Our target is a bacterial TRCF domain-containing protein, or possibly a single domain of it. The site is mostly helical, with hydrophobic side chains lying among acidic and other polar ones.

Here is the target: VQRDKSECLINLRVDAYIPETYIADGPGRIEAYKRIAAIQTPEDAADVLDELIDRYGDPPPSVSDLVNVSLARVQA

And here is the starting binder, a nanobody: QVQLQESGGGLVQPGGSLRLSCAASGSTFSTIFSGWYRQVPGKERELVATILDDGNTSFADSARGRFTISRGNAKNTVYLQMNNLKPEDTAVYYCWSIFRTRSVEVTWGQGTQVTVSS

Predicted starting complex, target first:
Amino acid sequence: VQRDKSECLINLRVDAYIPETYIADGPGRIEAYKRIAAIQTPEDAADVLDELIDRYGDPPPSVSDLVNVSLARVQA
Amino acid sequence: QVQLQESGGGLVQPGGSLRLSCAASGSTFSTIFSGWYRQVPGKERELVATILDDGNTSFADSARGRFTISRGNAKNTVYLQMNNLKPEDTAVYYCWSIFRTRSVEVTWGQGTQVTVSS
């Protein structure tokens, strides 16, 4: 019995999220999730990161991971 | 201004391996993301792999299990190790990076040809 490698990669995503300590405002966090979900290109990712840094400061690793997962998922 | 230079492409037989390099140079910067796209002429480009500054990686389904992505010790170079290469891996491979300078910017390399053929 062989396990599909894509299942293993899906399991590695568990820590990609926007913590309340980074964006405490609920509507702001929802907007950020929407912006990240709309990423299509590395340029989109750079634009989203630039705006997040400007508004909220350097993002924690969980937010950077979320951007990475969004970019990879679009192309997969 | 940051510039990216790919190297390591070439002709290889099916089942073979290649290691691509992407060296960043220029002004003071910190890298947030790096990755590789590939493009077969006449087709849409395809993301191959990404790596964050903390070492987390992601791969397209076509690359999973055969390719690995890493950074050099100085973190100015990104590597794509490609194993068990197949004819369908033939493409121009482009590296890209997202940098922080005074703002967040993206830069692309000029591409390196990988050909997998008997």
């Amino acid at each position: 019995v062989q396990r599909d490698k894509s299942e293993c990669l899906i399991n590695l995503r568990v820590d990609a999220y926007i913590p309340e300590t980074y964006i405490a405002d609920g509507p702001g966090r929802i907007e950020a999730y929407k912006r990240i979900a709309a990423i299509q290109t590395p340029e989109d990712a750079a634009d989203v990161l630039d705006e997040l840094i400007d508004r909220y400061g350097d993002p924690p690793p969980s937010v950077s991971d979320l951007v990475n997962v969004s970019l990879a998922r679009v192309q997969a | 201004q940051v510039q990216l230079q790919e190297s390591g492409g070439g002709l290889v037989q099916p089942g073979g391996s290649l290691r691509l390099s992407c060296a960043a140079s220029g002004s003071t910067f910190s890298t947030i993301f790096s990755g590789w796209y590939r493009q077969v002429p006449g087709k849409e480009r395809e993301l191959v792999a990404t790596i964050l500054d903390d070492g987390n990686t992601s791969f397209a389904d076509s690359a999973r299990g055969r390719f690995t992505i890493s950074r050099g010790n100085a973190k100015n170079t990104v590597y794509l190790q490609m194993n068990n290469l197949k004819p369908e891996d033939t493409a121009v491979y482009y590296c890209w990076s997202i940098f922080r300078t005074r703002s967040v910017e993206v830069t692309w390399g000029q591409g390196t040809q990988v050909t997998v053929s008997s």

Numbering runs sequentially along each chain, with no antibody scheme. The nanobody's CDR1 rests against target Leu49, Val67 and Asn68. CDR2 faces target Ser64, Asp65 and Asn68, while CDR3 reaches from target Pro42 to Asp58.

Each trial mutates the best binder so far, which we call the template. The structures and outcomes all come from a structural model, so they are plausible predictions that no experiment has checked.

## Trial 1

We begin with Phe33 to Glu, Thr50 to Arg, Leu52 to Glu and Glu105 to Thr. Phe33 sits against target Leu49, Val67 and Asn68. Thr50 and Leu52 also contact Asn68, while Glu105 grazes target Ala46.

The variant underperforms badly in silico, and the model cannot place it confidently. The new glutamates probably suit neither the hydrophobic patch nor the acidic target Asp65.

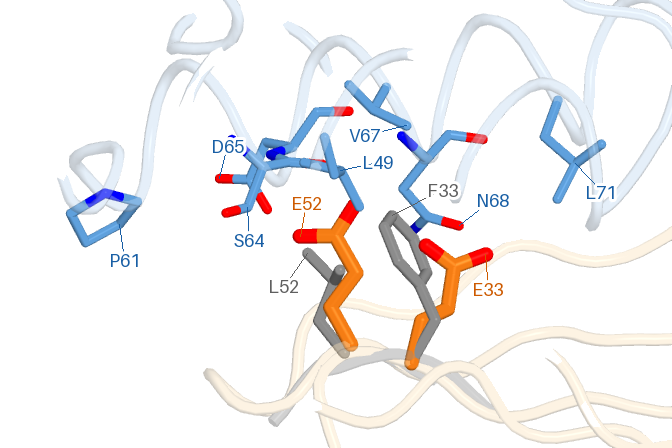
Phe33 to Glu and Leu52 to Glu are laid onto the template's pose near target Leu49 and Asp65, with old side chains gray, new ones orange and target residues blue. Only one of the repeated predictions is pictured each time, with dashes for its possible hydrogen bonds; a bond that most other predictions lack is treated as absent in the text.

## Trial 2

Next come Leu52 to Ala, Asp54 to Glu, Arg100 to Asp and Thr101 to Asp. Leu52 and Asp54 lie beside target Asp65, Arg100 forms a salt bridge with target Asp58, and Thr101 has no steady partner.

This set falls far below the template, with no reliable pose. Trading a salt bridge for like charges is one likely cause.

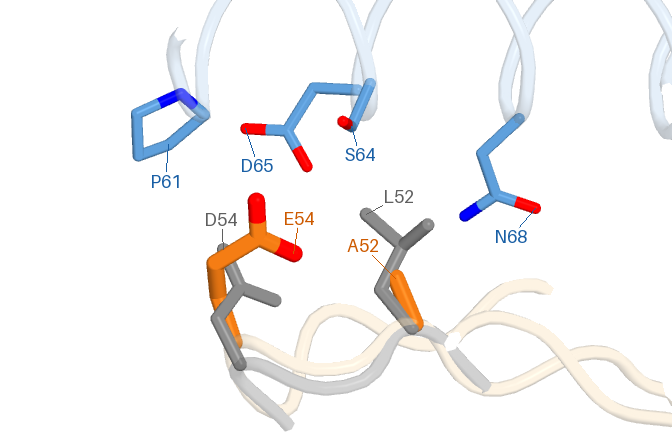
Leu52 to Ala and Asp54 to Glu are overlaid on the template's pose beside target Ser64 and Asp65.

## Trial 3

Now consider Phe33 to Tyr, Asn56 to Thr, Thr57 to Ser and Ile98 to Val. Phe33 occupies the hydrophobic patch, Asn56 hydrogen-bonds to target Asp65, Thr57 brushes target Asn68, and Ile98 meets target Pro42, Ala45 and Ala46.

The combination underperforms in silico, and its placement is uncertain. It may sacrifice a hydrogen bond at position 56 or some packing at 98.

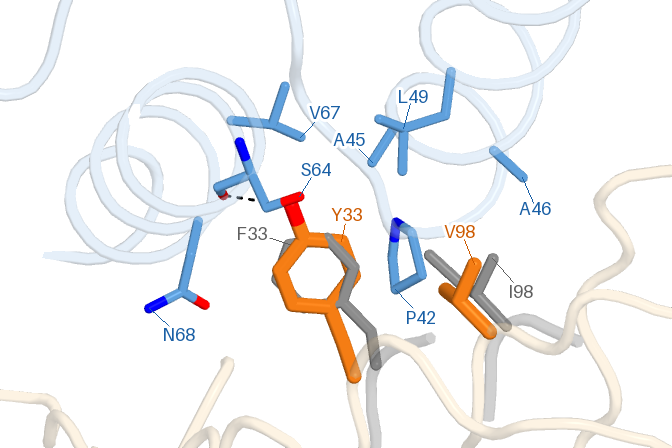
Phe33 to Tyr and Ile98 to Val appear with target Pro42, Leu49 and Val67.

## Trial 4

In CDR3, we change Arg100 to Asp and Val104 to Asn. Besides its salt bridge, Arg100 leans on target Ile53, and Val104 lies against target Ala46, Leu49 and Asp50.

The pair underperforms by a wide margin, and no convincing pose emerges. Charge repulsion and lost hydrophobic packing could both contribute.

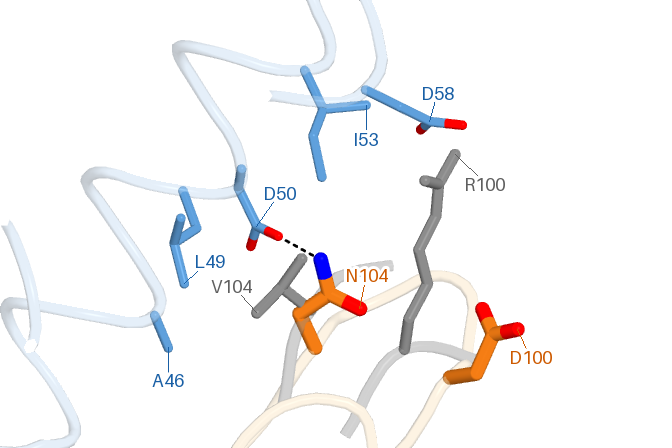
Val104 to Asn and Arg100 to Asp are shown with target Leu49, Ile53 and Asp58.

## Trial 5

Here we have Thr50 to Phe, Leu52 to Tyr, Val104 to Phe and Val106 to Ser. Thr50 hydrogen-bonds to target Asn68, which Leu52 also touches. Val104 contacts target Leu49, and Val106 target Glu43.

In silico, the template far outperforms this variant, which has no dependable pose. Phenylalanine cannot make threonine's side-chain hydrogen bond, and the added rings may crowd the helices.

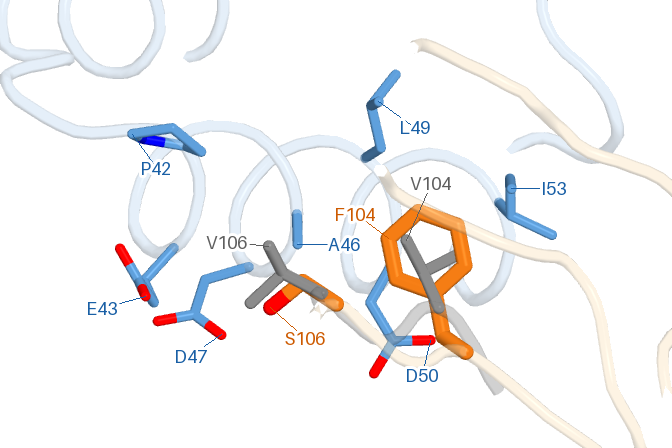
Val104 to Phe and Val106 to Ser are superimposed on the template's pose near target Glu43 and Leu49.

## Trial 6

Take Ile32 to Leu, Phe33 to Leu, Thr50 to Tyr and Asp54 to Tyr. The first two touch target Leu49, Thr50 bonds to target Asn68, and Asp54 sits near target Asp65.

The result underperforms, leaving its geometry unresolved. Removing the like charge at position 54 may be outweighed by bulky rings or altered CDR1 packing.

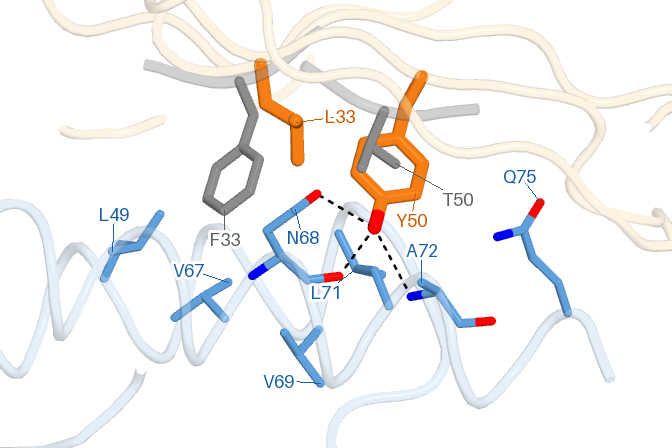
Thr50 to Tyr and Phe33 to Leu appear beside target Leu49, Asn68 and Ala72.

## Trial 7

This trial combines Leu52 to Tyr, Ser58 to Arg, Ser103 to Leu and Glu105 to Asp. Leu52 rests on target Asn68, and Ser58 hydrogen-bonds to it. The other two only skim target Asp50 and Ala46.

It underperforms severely in silico. Without a trustworthy pose, the contacts cannot tell us why.

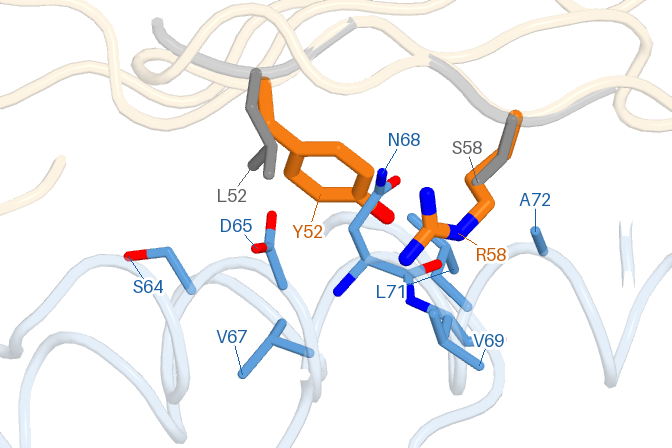
Leu52 to Tyr and Ser58 to Arg are laid onto the template's pose by target Asp65 and Asn68.

## Trial 8

What about Phe33 to Tyr, Leu52 to Phe, Ser58 to Asp and Val104 to Ser? The first three all contact target Asn68, while Val104 covers target Ala46 and Leu49.

Together they underperform heavily, and the model settles on no clear arrangement. Serine may leave a gap at position 104, and the added acid may suit this acidic surface poorly.

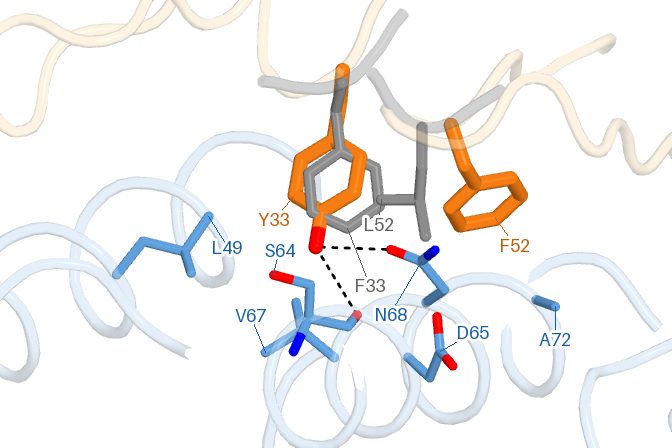
Phe33 to Tyr and Leu52 to Phe are drawn with target Ser64, Val67 and Asn68.

## Trial 9

We pair Leu52 to Ile with Arg100 to Asp. Leu52 lies across target Ser64, Asp65 and Asn68, and Arg100 engages target Ile53 and Asp58.

The variant greatly underperforms and cannot be placed reliably. Charge reversal is the likelier culprit, although isoleucine's different branching could matter too.

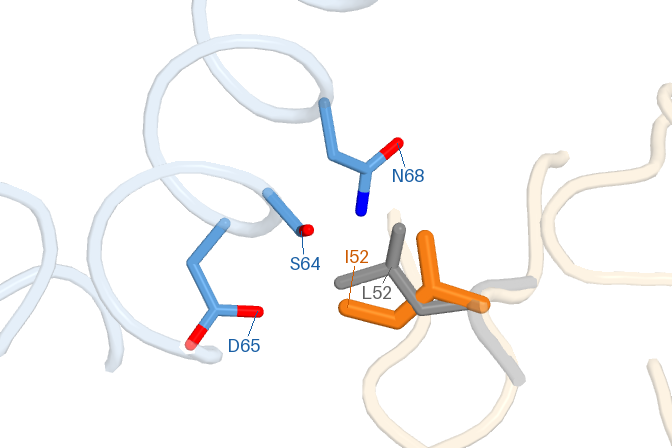
Leu52 to Ile is overlaid on the template's pose against target Ser64, Asp65 and Asn68.

## Trial 10

Now come Phe33 to Leu, Thr50 to Ser, Leu52 to Tyr and Ser103 to Arg. The first three gather around target Asn68, and Ser103 grazes target Asp50.

This one roughly matches the template in silico and is not carried forward. Leu33, Ser50 and Arg103 make only glancing contacts, but Tyr52 hydrogen-bonds to target Ser64 and rests against it and Asn68. That gain may offset the losses.

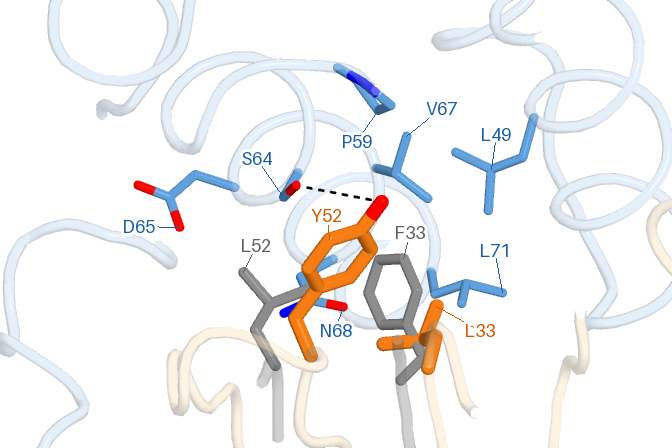
Leu52 to Tyr and Phe33 to Leu appear with target Ser64, Val67 and Asn68.

## Trial 11

Next are Phe33 to Asn and Ile98 to Val. Phe33 covers target Leu49 and Val67, while Ile98 covers target Pro42, Ala45 and Ala46.

The pair underperforms sharply, with no credible pose. Both side chains shrink and one turns polar, which probably costs hydrophobic contact.

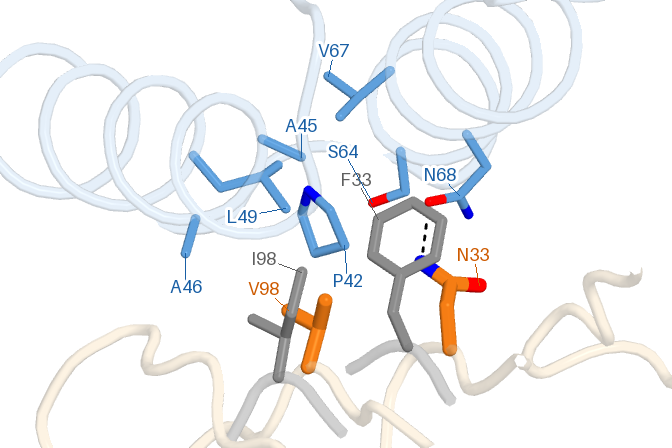
Phe33 to Asn and Ile98 to Val are shown near target Pro42, Ala46 and Leu49.

## Trial 12

In CDR2, we change Leu52 to Asn and Asp54 to Asn. Leu52 touches target Ser64, Asp65 and Asn68, and Asp54 holds its negative charge close to that same Asp65.

The variant outperforms in silico and becomes the template. Asn52 hydrogen-bonds to target Ser64 and Asp65. Asn54 bonds to Asp65 too, and to the backbone of target Pro61, against which it also rests. Binder Asp53 and the Asn56 backbone gain bonds to target Ser64 and Asn68, respectively. Target Leu71 now meets binder Phe33 instead of Trp96, and binder Leu47 loses its packing against target Ala72.

Neutral amides probably help by relieving repulsion while offering hydrogen bonds to a polar surface, though we cannot credit either mutation alone.

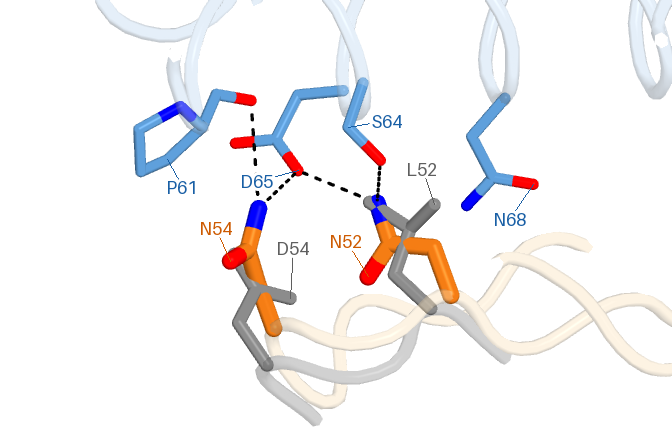
Leu52 to Asn and Asp54 to Asn appear with target Pro61, Ser64 and Asp65.

## Trial 13

On this template we try Phe33 to Tyr and Val106 to Ser. Phe33 contacts target Leu49, Val67, Asn68 and Leu71, and Val106 sits on target Pro42 and Glu43.

The design underperforms by a long way. Tyr33 hydrogen-bonds to Asn68 and keeps Leu71, but leaves Leu49 and Val67. Ser106 merely brushes target Ala46. Binder Trp108 also stops packing against Glu43, and binder Asp53 loses its bond to target Ser64. Looser packing on both helices is a plausible cause.

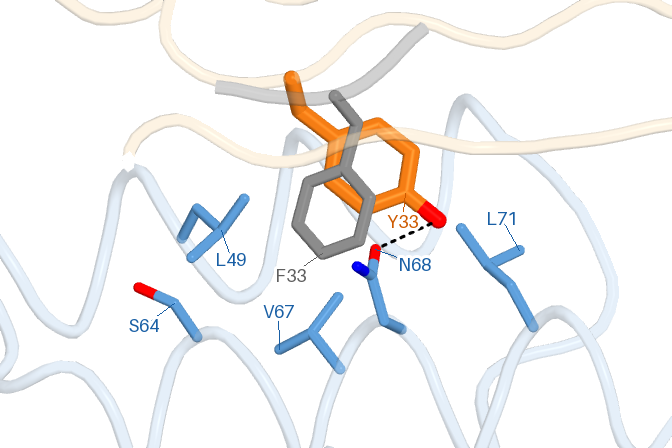
Phe33 to Tyr is drawn among target Leu49, Val67, Asn68 and Leu71.

## Trial 14

Consider Thr50 to Arg, Asp53 to Glu, Thr57 to Ile and Val104 to Met. Thr50 and Asp53 hydrogen-bond to target Asn68 and Ser64, respectively. Thr57 skims Asn68, and Val104 meets target Leu49.

In silico this badly underperforms, and its pose is undetermined. Every replacement is larger, so crowding is possible.

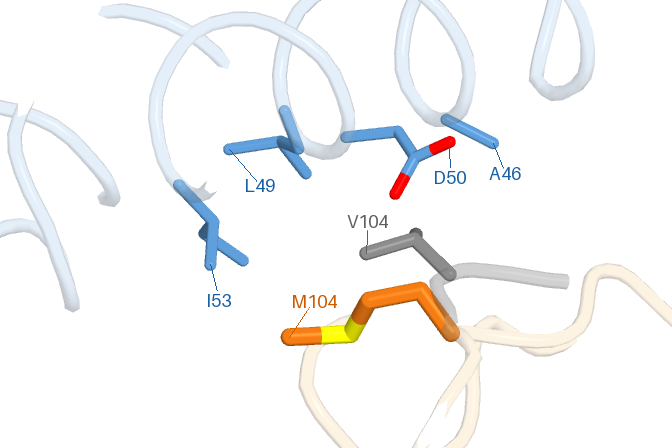
Val104 to Met is superimposed on the template's pose near target Ala46, Leu49 and Asp50.

## Trial 15

The mutations here are Asn52 to Leu, Asn56 to Tyr, Trp96 to Leu and Val104 to Tyr. Both asparagines contact target Asp65, Trp96 touches target Pro42, and Val104 lies on target Ala46, Leu49 and Asp50.

The template far outperforms this variant. The binder shifts, and although Tyr104 reaches target Ile53 and Leu96 keeps Pro42, positions 52 and 56 lose their hydrogen bonds. Binder Phe33 slips off target Leu49 and Val67, and binder Thr50 no longer bonds to target Asn68. The new contacts apparently cannot compensate.

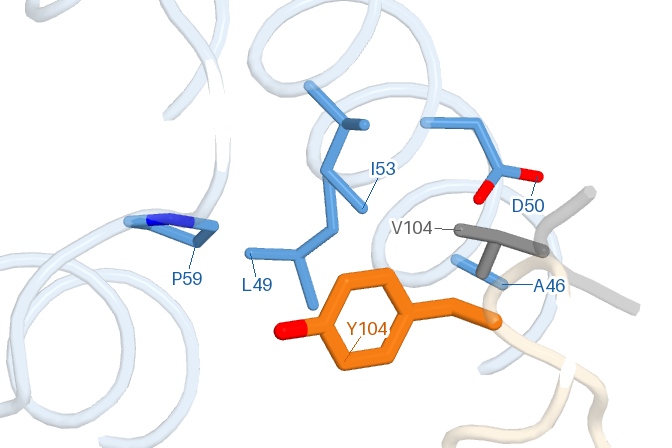
Val104 to Tyr is shown with target Leu49, Asp50 and Ile53.

## Trial 16

We turn to Asn54 to Gln, Ile98 to Leu, Ser103 to Asn and Val106 to Tyr. Asn54 bonds to target Pro61 and Asp65, Ile98 and Val106 touch target Pro42, and Ser103 grazes target Asp50.

The set underperforms steeply in silico and yields no reliable complex. The packing around Pro42 may be sensitive to side-chain shape.

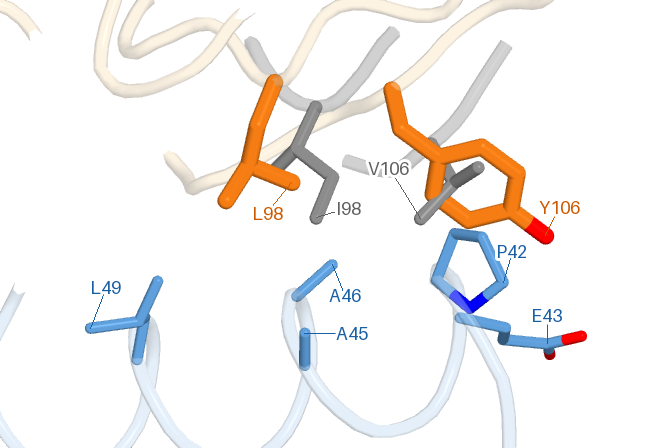
Ile98 to Leu and Val106 to Tyr appear beside target Pro42, Glu43 and Ala46.

## Trial 17

Now take Phe33 to Tyr, Asn52 to His, Thr57 to Asp and Ser58 to Tyr. Phe33 covers the hydrophobic patch, and Asn52 bonds to target Ser64 and Asp65. In this template, Thr57 and Ser58 only brush the target around Asn68.

The variant outperforms by a wide margin in silico, and all four mutations enter the template. Tyr58 spreads across target Arg13, Asp65, Asn68, Val69 and Ala72, hydrogen-bonding to Asp65. Tyr33 keeps the old ring's packing and adds a bond to the backbone of target Ser64. His52 also bonds to Ser64, while Asp57 stays marginal. Binder Leu47 and Trp96 regain target Ala72 and Leu71, though binder Asp53 and Asn54 lose their bonds to target Ser64 and Pro61.

Tyr58 looks like a major contributor, placing a broad ring on a little-used surface, but no variant isolates it. Tyr33 has also appeared in variants that underperform, so any benefit from it may depend on the accompanying mutations.

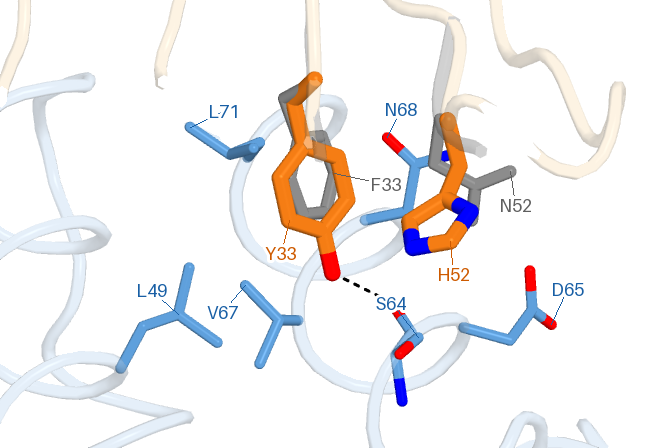
Phe33 to Tyr and Asn52 to His are drawn with target Leu49, Ser64 and Asn68.

## Trial 18

Next come Asn56 to Gly, Asp57 to Thr, Tyr58 to Asp and Arg100 to Asp. Asn56 and Tyr58 both engage target Asp65 and Asn68, Asp57 skims Asn68, and Arg100 pairs with target Asp58.

The result underperforms severely, with no secure pose. Losing the ring and the salt bridge, while setting acids opposite acids, probably explains it.

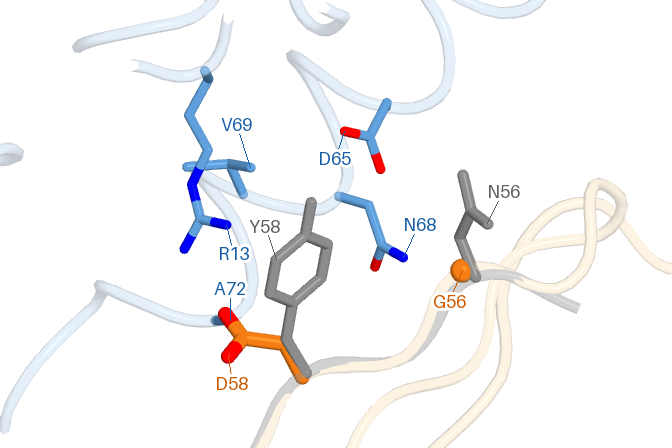
Tyr58 to Asp and Asn56 to Gly are laid onto the template's pose near target Arg13, Asp65 and Asn68.

## What this target wants

The best design comes from trial 17 and far outperforms the start in silico, with a confidently predicted interface. It carries Tyr33, His52, Asp57 and Tyr58, along with Asn54 from trial 12.

Its sequence is: QVQLQESGGGLVQPGGSLRLSCAASGSTFSTIYSGWYRQVPGKERELVATIHDNGNDYFADSARGRFTISRGNAKNTVYLQMNNLKPEDTAVYYCWSIFRTRSVEVTWGQGTQVTVSS

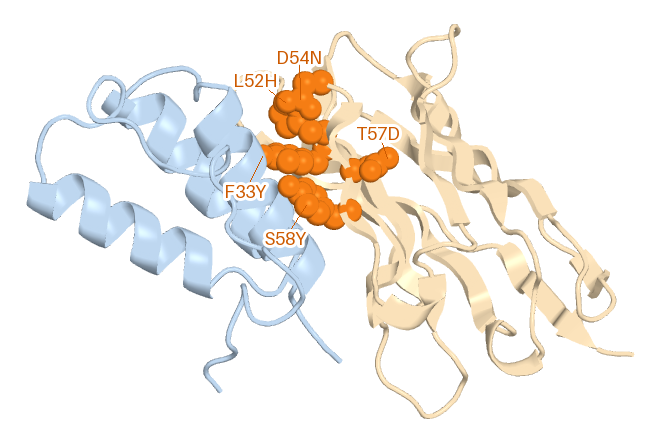
The whole complex shows the target in pale blue and the binder in pale orange, with side chains that differ from the start as orange spheres.

Around target Ser64, Asp65 and Asn68, the predictions favor side chains that combine packing with hydrogen bonding. On the binder, that means tyrosines at 33 and 58, supported by polar Thr50, His52 and Asn56, with a neutral residue at 54.

Along target Pro42 to Leu49, they favor keeping the binder's hydrophobic Trp96, Ile98, Val104 and Val106, backed by framework Tyr37 and Trp108. They also favor keeping binder Arg100 opposite target Asp58, while framework Leu47 covers target Ala72.

They argue against acids facing target Asp58 or Asp65, small polar residues at binder positions 33, 104 and 106, and bulky ones at 50 and 104. Because every trial changes several residues, these are patterns across combinations, and each single preference remains an inference.